# A minibinder against a Bacteroidales DUF3876 protein

The binder covers an exposed strand near the target's N-terminus, the loop that follows it, and a neighbouring stretch of sheet where hydrophobic and charged side chains mix. The target is a DUF3876 domain-containing protein from Bacteroidales.

Target sequence: MFRTGNGTDHKIVSWLDFSLRDITGRWVSPEGAPGVRIFRNEARKNGGLWLELTYNNPQAVYSRPVKEVFGVRYFDLYGRVEIAYDGEREILLLSDYGEYIREEEPRITENQ

Starting 80-residue binder: SEEEREIQKNLPLVASYLIKEFARFLKPGINIGLAIAFYDKKTDRIIFLVQTDNGELYQFSISAKKFLKIGKELRKALSQ

Predicted structure:
Amino acid sequence: MFRTGNGTDHKIVSWLDFSLRDITGRWVSPEGAPGVRIFRNEARKNGGLWLELTYNNPQAVYSRPVKEVFGVRYFDLYGRVEIAYDGEREILLLSDYGEYIREEEPRITENQ
Amino acid sequence: SEEEREIQKNLPLVASYLIKEFARFLKPGINIGLAIAFYDKKTDRIIFLVQTDNGELYQFSISAKKFLKIGKELRKALSQ
Repeated sequence: MFRTGNGTDHKIVSWLDFSLRDITGRWVSPEGAPGVRIFRNEARKNGGLWLELTYNNPQAVYSRPVKEVFGVRYFDLYGRVEIAYDGEREILLLSDYGEYIREEEPRITENQ
Repeated sequence: SEEEREIQKNLPLVASYLIKEFARFLKPGINIGLAIAFYDKKTDRIIFLVQTDNGELYQFSISAKKFLKIGKELRKALSQ
């Protein structure tokens, strides 16, 4: 059932070609999945990349290290959650939580 | 070429691994119906085309260098 030509269901996904540096920051799910923050652990030199998942009802926060095995990046939270990044669409993808868009950083030092 | 031969040697193992891992991003109940993977010599990349049971088509790719590295790592893990 492969559609010929430029079928309207054709999605191009760039999930294996990203640097972990590209995914740091804050991410929000348009579908209401828990919020995500990805950051380097500055408490230790070479402490690695960490992911923070924030639930709002009931409120809970989980932090987990980002791991990589056989080219696949993931973290462990009630099973393995895989991490992908579509840099062309600027979408973070988490296998159990869906798509996330980058949240703009708050302006705390500006203005006048 | 030797690189093309090495890619073809690794294609069944690495492609099936990556296709299986990609399926984890699909919604529950949606499965891969058809998948193909091939080496594009012009770009030096392996291209994947995946069609799901509900008719969606996905395309992704990986450089030959990373593809072969994954193959080496998978084979080492399997030999232990």

Every structure and binding outcome here is a computer prediction, and none is measured.

Initially, binder helix 1 lies across the target's Trp15, Val72 and Glu82. Binder strand 3 pairs with the target backbone from Asp9 to Val13, and helix 2 meets the target's Phe70 loop. Each candidate mutates the current lead, beginning with this design.

## Helix 1 and its neighbours

With Phe22Tyr/Phe25Tyr/Ile70Val, predicted binding comes out weaker than for the starting design. In that design, binder Phe22 touches target Trp15, Phe25 sits among Trp15, Ile83, Ala84 and Leu93, and Ile70 meets the Phe70 loop. The candidate has no reliable placement. Burying new hydroxyls may be costly, but the three mutations cannot be separated.

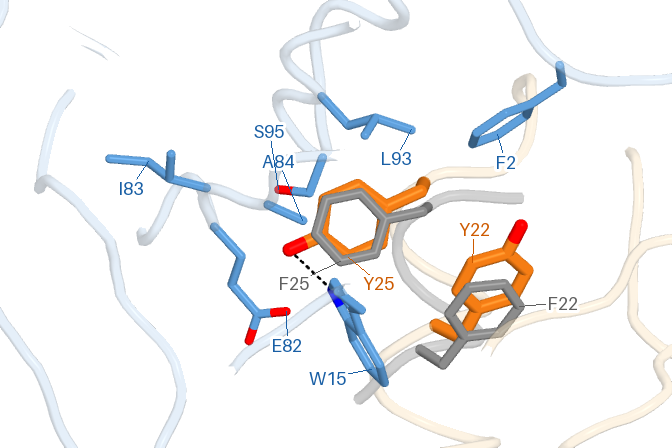
Phe25Tyr and Phe22Tyr, with old side chains in gray, new ones in orange, and target residues including Trp15, Ala84 and Leu93 in blue. Each close-up shows one of several predicted models, with close polar atoms joined by dashes; the discussion ignores those that don't recur across predictions.

Introduce Glu21Met/Tyr58Phe and you get a large improvement in predicted binding, making this the current lead. Binder Glu21 forms a salt bridge with target Arg80 but also lies close to the like-charged Glu82. Methionine gives up the bridge and keeps contact with Val72 and Glu82, so relief of repulsion is a plausible contribution. Binder residue 58 switches from target Lys11 to His10, and binder Arg24 gains a salt bridge with target Asp96.

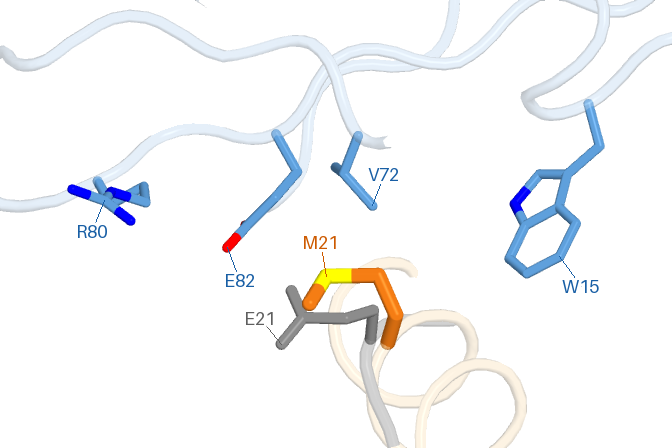
Glu21Met beside target Trp15, Val72, Arg80 and Glu82.

The Met21Ala/Gln59Ala/Ile70Thr candidate is set against the current lead, and its predicted binding is far inferior. Ala21 only grazes target Val72 and Glu82, Ala59 loses glutamine's backbone pairing with target His10 and Ile12, and Thr70 keeps target Phe70 but loses Gly71. All three side chains shrink, probably loosening the fit in several places.

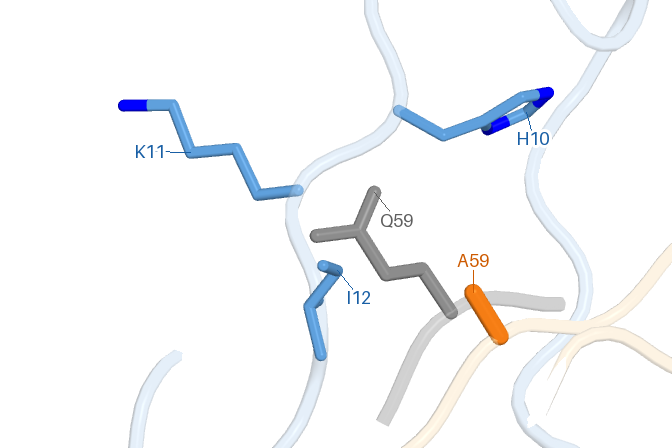
Gln59Ala beside target His10, Lys11 and Ile12.

Upon Met21Phe/Glu56Asn/Phe60Met, the complex is predicted to form much less readily. Phe21 adds target Leu16 to methionine's contacts, and Met60 still reaches target Trp15. However, Asn56 loses glutamate's hydrogen bond to target His10, and binder Leu18 comes off Trp15. The ring at 21 may disturb how the helix sits.

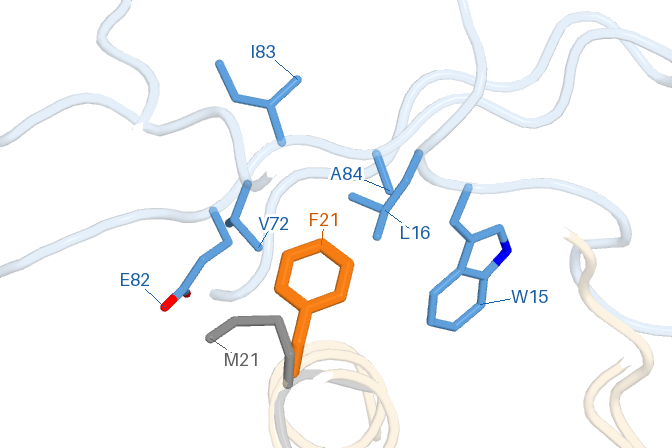
Met21Phe with target Trp15, Leu16, Val72 and Glu82.

## Strand 1 and the flanking helices

With Ile36Ser alone, modelled binding comes out stronger, and this becomes the current lead. Neither isoleucine nor serine at this strand 1 position makes a lasting contact with the target. The mutation owns the gain, but the contacts do not explain it.

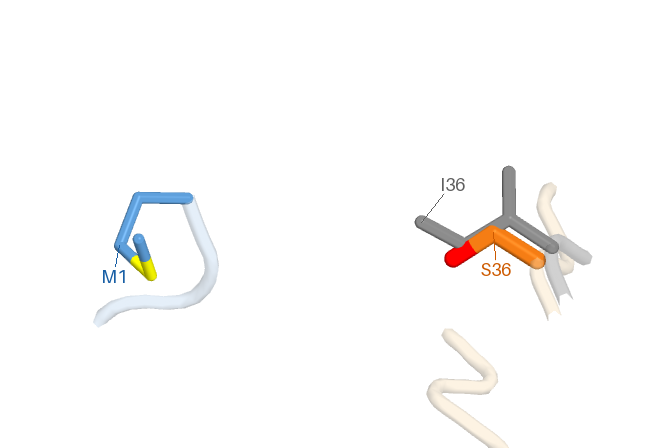
Ile36Ser near target Met1.

Introduce Phe25Met/Glu73Tyr/Leu74Phe and predicted binding declines steeply, leaving no dependable model of the complex. In the lead, binder Phe25 spans the target's Glu82 to Ala84 and Leu93 to Ser95, while Glu73 and Leu74 lie against target Phe70. Methionine may cover that broad patch less well than a flat ring, and two new aromatics could crowd the loop.

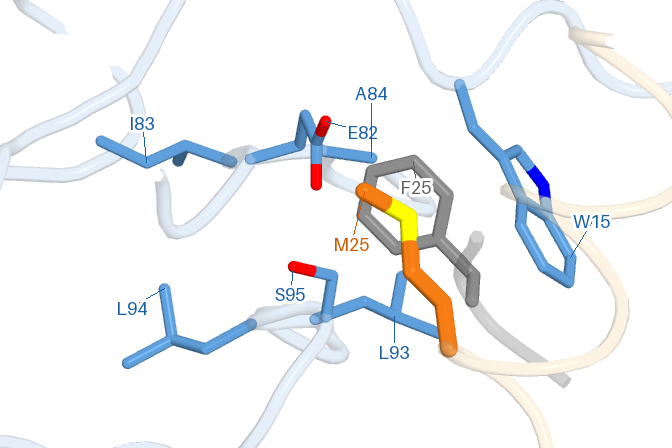
Phe25Met with target Trp15, Ile83, Ala84 and Leu93.

Set against the lead, Phe22Pro/Glu56Gln/Lys66Thr is far inferior in computed binding, and its position on the target is uncertain. Proline likely distorts helix 1 where Phe22 meets target Ile12 and Trp15. Threonine cannot reproduce Lys66's salt bridge with target Glu68 and is probably too short to span Leu16, Asp17 and Gly71. Binder Glu56 has only marginal contacts to lose here.

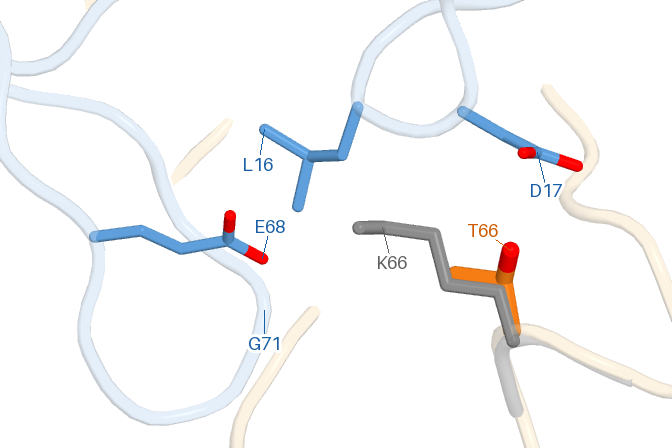
Lys66Thr, laid onto the earlier design's pose, with target Leu16, Asp17, Glu68 and Gly71.

Upon Phe22Ile/Leu57Val, the complex is expected to form less readily. Ile22 keeps target Trp15 but loses Ile12. Binder Leu57 touches target Phe2 and pairs through its backbone with Thr8 and His10, whereas Val57 only brushes His10. The strand pairing appears to fray, though either mutation could be responsible.

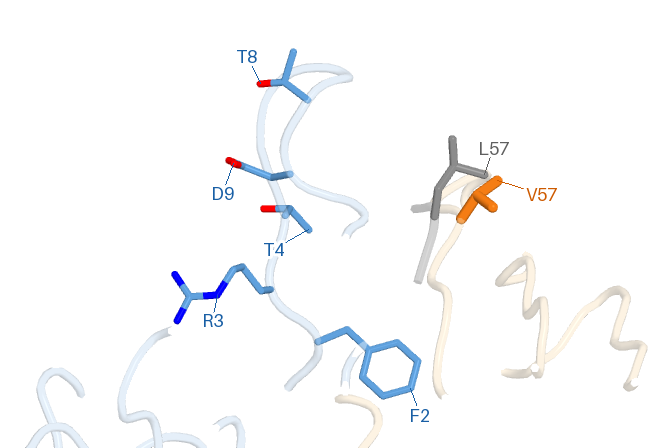
Leu57Val with target Phe2, Thr8 and Asp9.

With Tyr17Glu/Leu18Met/Glu73Arg, predicted binding comes out much weaker, and no convincing arrangement emerges. In the lead, binder Tyr17 covers target Phe70 and Val72 and hydrogen-bonds to the Phe70 backbone. Leu18 touches target Trp15, and Glu73 flanks the Phe70 ring. Trading tyrosine for a carboxylate on this hydrophobic surface is a likely liability.

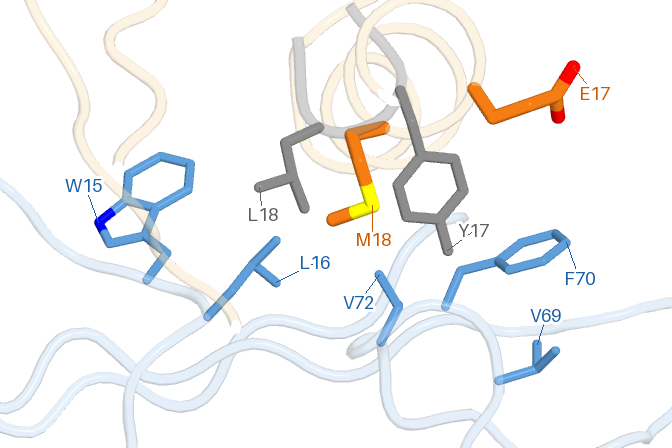
Leu18Met and Tyr17Glu with target Trp15, Leu16, Phe70 and Val72.

Introduce Arg24Asp/Lys66Asn/Gly71Val and you get a sharp decline in expected binding, with no trustworthy docking. Binder Arg24 bridges target Glu82 and Asp96, so aspartate would bring negative charge to an acidic site. Asn66 cannot maintain the salt bridge to target Glu68. Binder Gly71 has no persistent target contact, though valine there could strain helix 2.

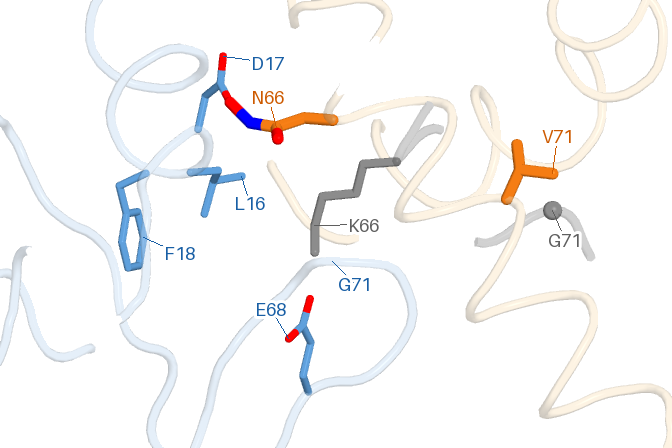
Lys66Asn and Gly71Val with target Leu16, Asp17, Glu68 and Gly71.

## Strand 3 and the surface around Trp15

The Leu57Val/Phe58Tyr/Phe60Tyr candidate is compared with the lead, and its predicted binding is superior, so it takes over. Val57 gives up leucine's contact with target Phe2, rests against Thr8, and makes backbone hydrogen bonds with Asp9 and His10. Tyr58 and Tyr60 keep the phenylalanines' contacts with target His10 and Trp15, and binder Glu56 settles against His10. Valine's preference for strands may help, but the same mutation fared worse alongside Phe22Ile, so the credit belongs to the combination.

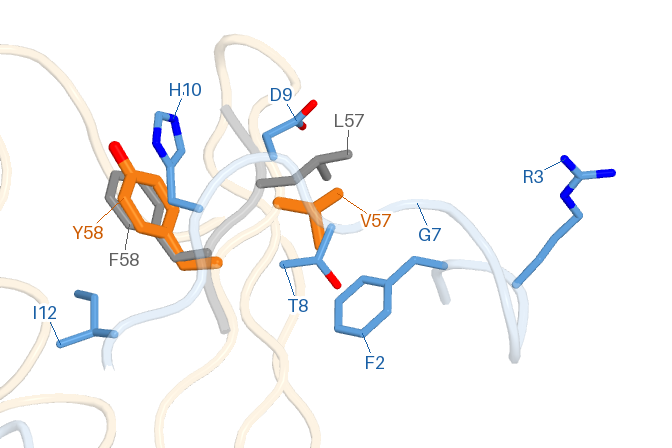
Leu57Val and Phe58Tyr with target Phe2, Thr8, Asp9 and His10.

Upon Met21Trp/Leu74Asp, the modelled complex forms much less readily. Trp21 adds target Trp15, Leu16 and Ala84 to methionine's contacts, but the binder shifts, with Leu18 leaving target Trp15 and Phe22 leaving Ile12. Asp74 loses leucine's contact with target Phe70. Like phenylalanine, tryptophan at 21 may reach further at its neighbours' expense.

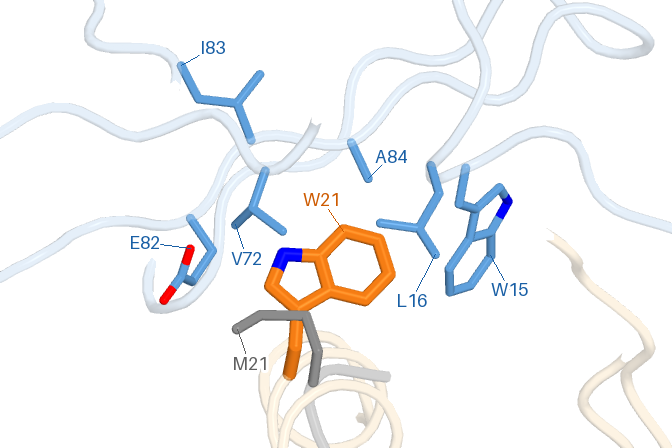
Met21Trp with target Trp15, Leu16, Val72, Glu82 and Ala84.

With Gln51Ser/Tyr58Gln, computed binding comes out far weaker than for the current lead. Ser51, in strand 2, loses glutamine's contact with target Phe2. Gln58 touches Phe2 instead of lying against target His10 as tyrosine does. Since both phenylalanine and tyrosine have served in leads, a ring at 58 may help seat this strand.

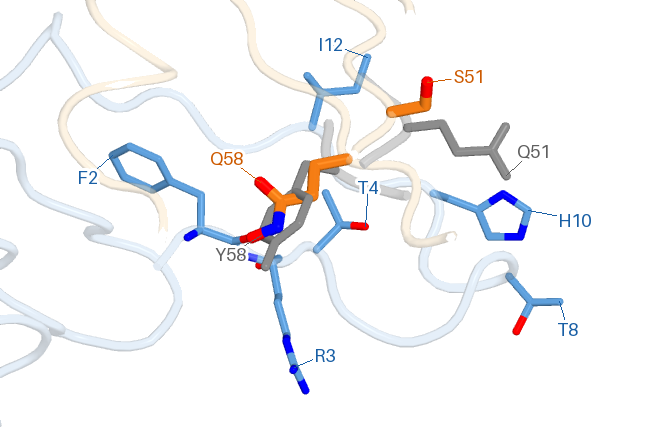
Tyr58Gln and Gln51Ser with target Phe2, Thr8, His10 and Ile12.

Introduce Ser61Ala/Glu73Val and predicted binding falls a long way, with the binder's placement unresolved. Ser61 only skims target Ile12, Ser14 and Trp15, so its contacts explain little. Binder Glu73 lies against target Phe70 and hydrogen-bonds to its backbone. Valine has no side-chain group for that bond and is also a poor helix former, either of which could matter.

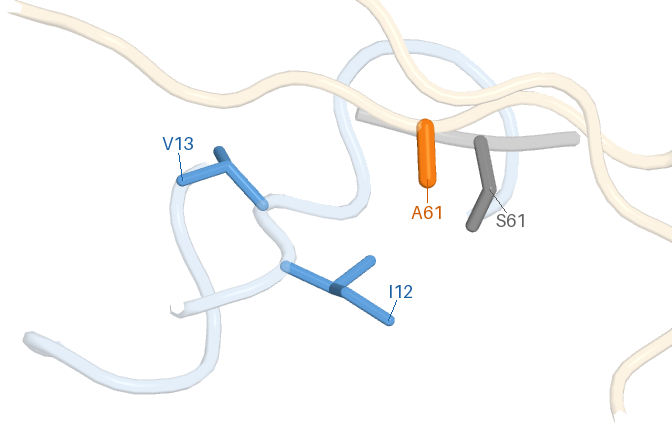
Ser61Ala beside target Ile12 and Val13.

Leu18Val is set against the lead, and its expected binding is far inferior. Binder Leu18 rests on target Trp15, whereas the shorter valine scarcely reaches Trp15 or Leu16. Binder Met21 also loses target Glu82, and Phe22 loses Ile12. This single mutation accounts for the decline, and suggests that leucine's reach helps position the whole helix.

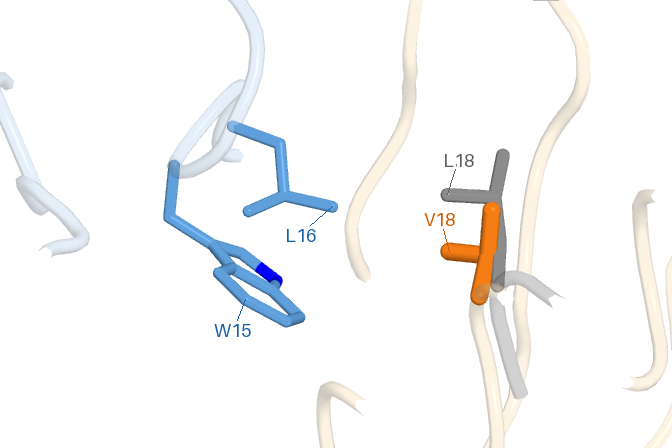
Leu18Val beside target Trp15 and Leu16.

## The Asp17 edge and the adjoining sheet

Upon Phe22Leu/Arg45His/Ser63Leu, the complex is predicted to form far less readily. Leu22 touches target Leu16 in place of Ile12 and Trp15. His45 loses arginine's salt bridge with target Asp17, and Leu63 keeps the backbone hydrogen bond to Asp17 but loses the one from serine's hydroxyl. That carboxylate is left without two polar partners, which probably adds to the cost.

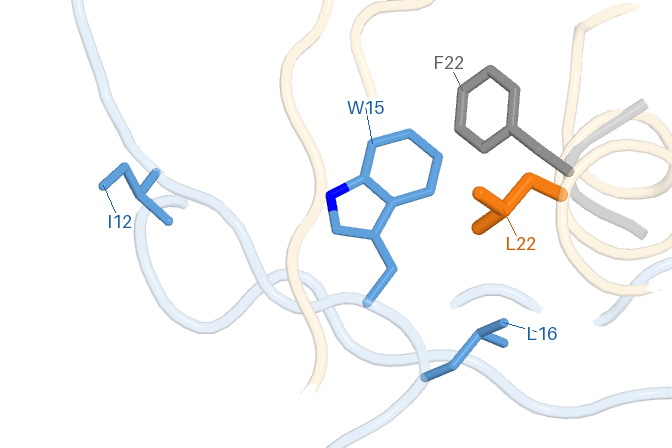
Phe22Leu with target Ile12, Trp15 and Leu16.

With Phe22Tyr/Arg45Tyr/Ser61Gln, modelled binding comes out much weaker. Gln61 engages the target more than serine does, touching Ile12 and Ser14 and pairing with the Val13 backbone. Yet Tyr22 leaves target Ile12 and Trp15 for Leu16, Tyr45 loses the Asp17 salt bridge, and binder Leu18 slips off Trp15. The added strand contacts apparently cannot compensate.

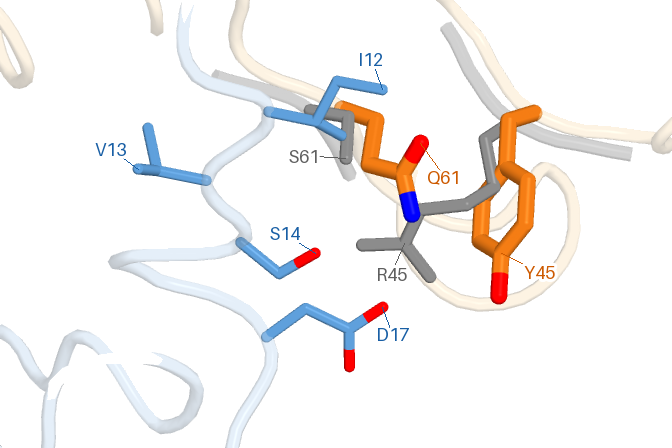
Ser61Gln and Arg45Tyr with target Ile12, Val13, Ser14 and Asp17.

Introduce Phe25Tyr/Leu34Ala/Arg45Tyr and you get a large drop in predicted binding, with no credible geometry for the complex. The mutations put a hydroxyl on the ring facing target Ala84 and Leu93, shorten the side chain that meets target Met1 and Phe2, and remove the charge paired with Asp17. Any of these could contribute.

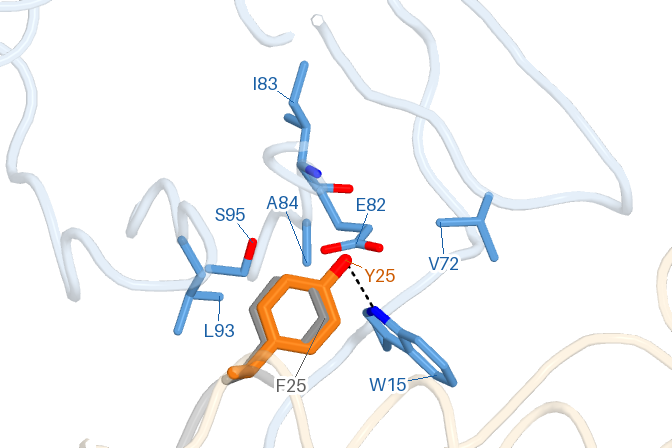
Phe25Tyr with target Trp15, Glu82, Ile83, Ala84 and Leu93.

## The whole interface

The best design overall comes from the Leu57Val/Phe58Tyr/Phe60Tyr candidate. Relative to the start it carries Glu21Met/Ile36Ser/Leu57Val/Phe60Tyr, with position 58 back at tyrosine. Its predicted binding is far stronger, and its interface is modelled with confidence.

Final sequence: SEEEREIQKNLPLVASYLIKMFARFLKPGINIGLASAFYDKKTDRIIFLVQTDNGEVYQYSISAKKFLKIGKELRKALSQ

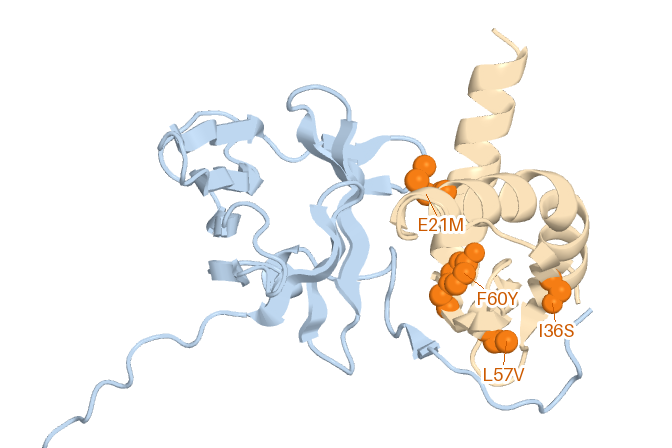
The final complex, with the target in pale blue, the binder in pale orange, and side chains that differ from the start as orange spheres.

The predictions favor a closely fitted hydrophobic face on binder helix 1: Tyr17 against target Phe70 and Val72, Leu18 on Trp15, a flexible, uncharged Met21 beside Val72 and Glu82, Phe22 on Ile12 and Trp15, and Phe25 over Ala84 and Leu93. They also favor strand 3 pairing through binder Val57 and Gln59, with rings at 58 and 60 facing target His10 and Trp15.

Around this core, the favored binder meets the target's acids with Arg24 at Glu82 and Asp96, Arg45 and Ser63 at Asp17, and Lys66 at Glu68. Binder Ile70, Glu73 and Leu74 surround target Phe70, and serine is preferred to isoleucine at binder position 36.

The changes to avoid are shortening Leu18, putting alanine or a large ring at 21, replacing Phe22 or Phe25, and removing those positive charges. Only Leu18Val and Ile36Ser are tested alone, so the other preferences are inferred from contacts and combined mutations.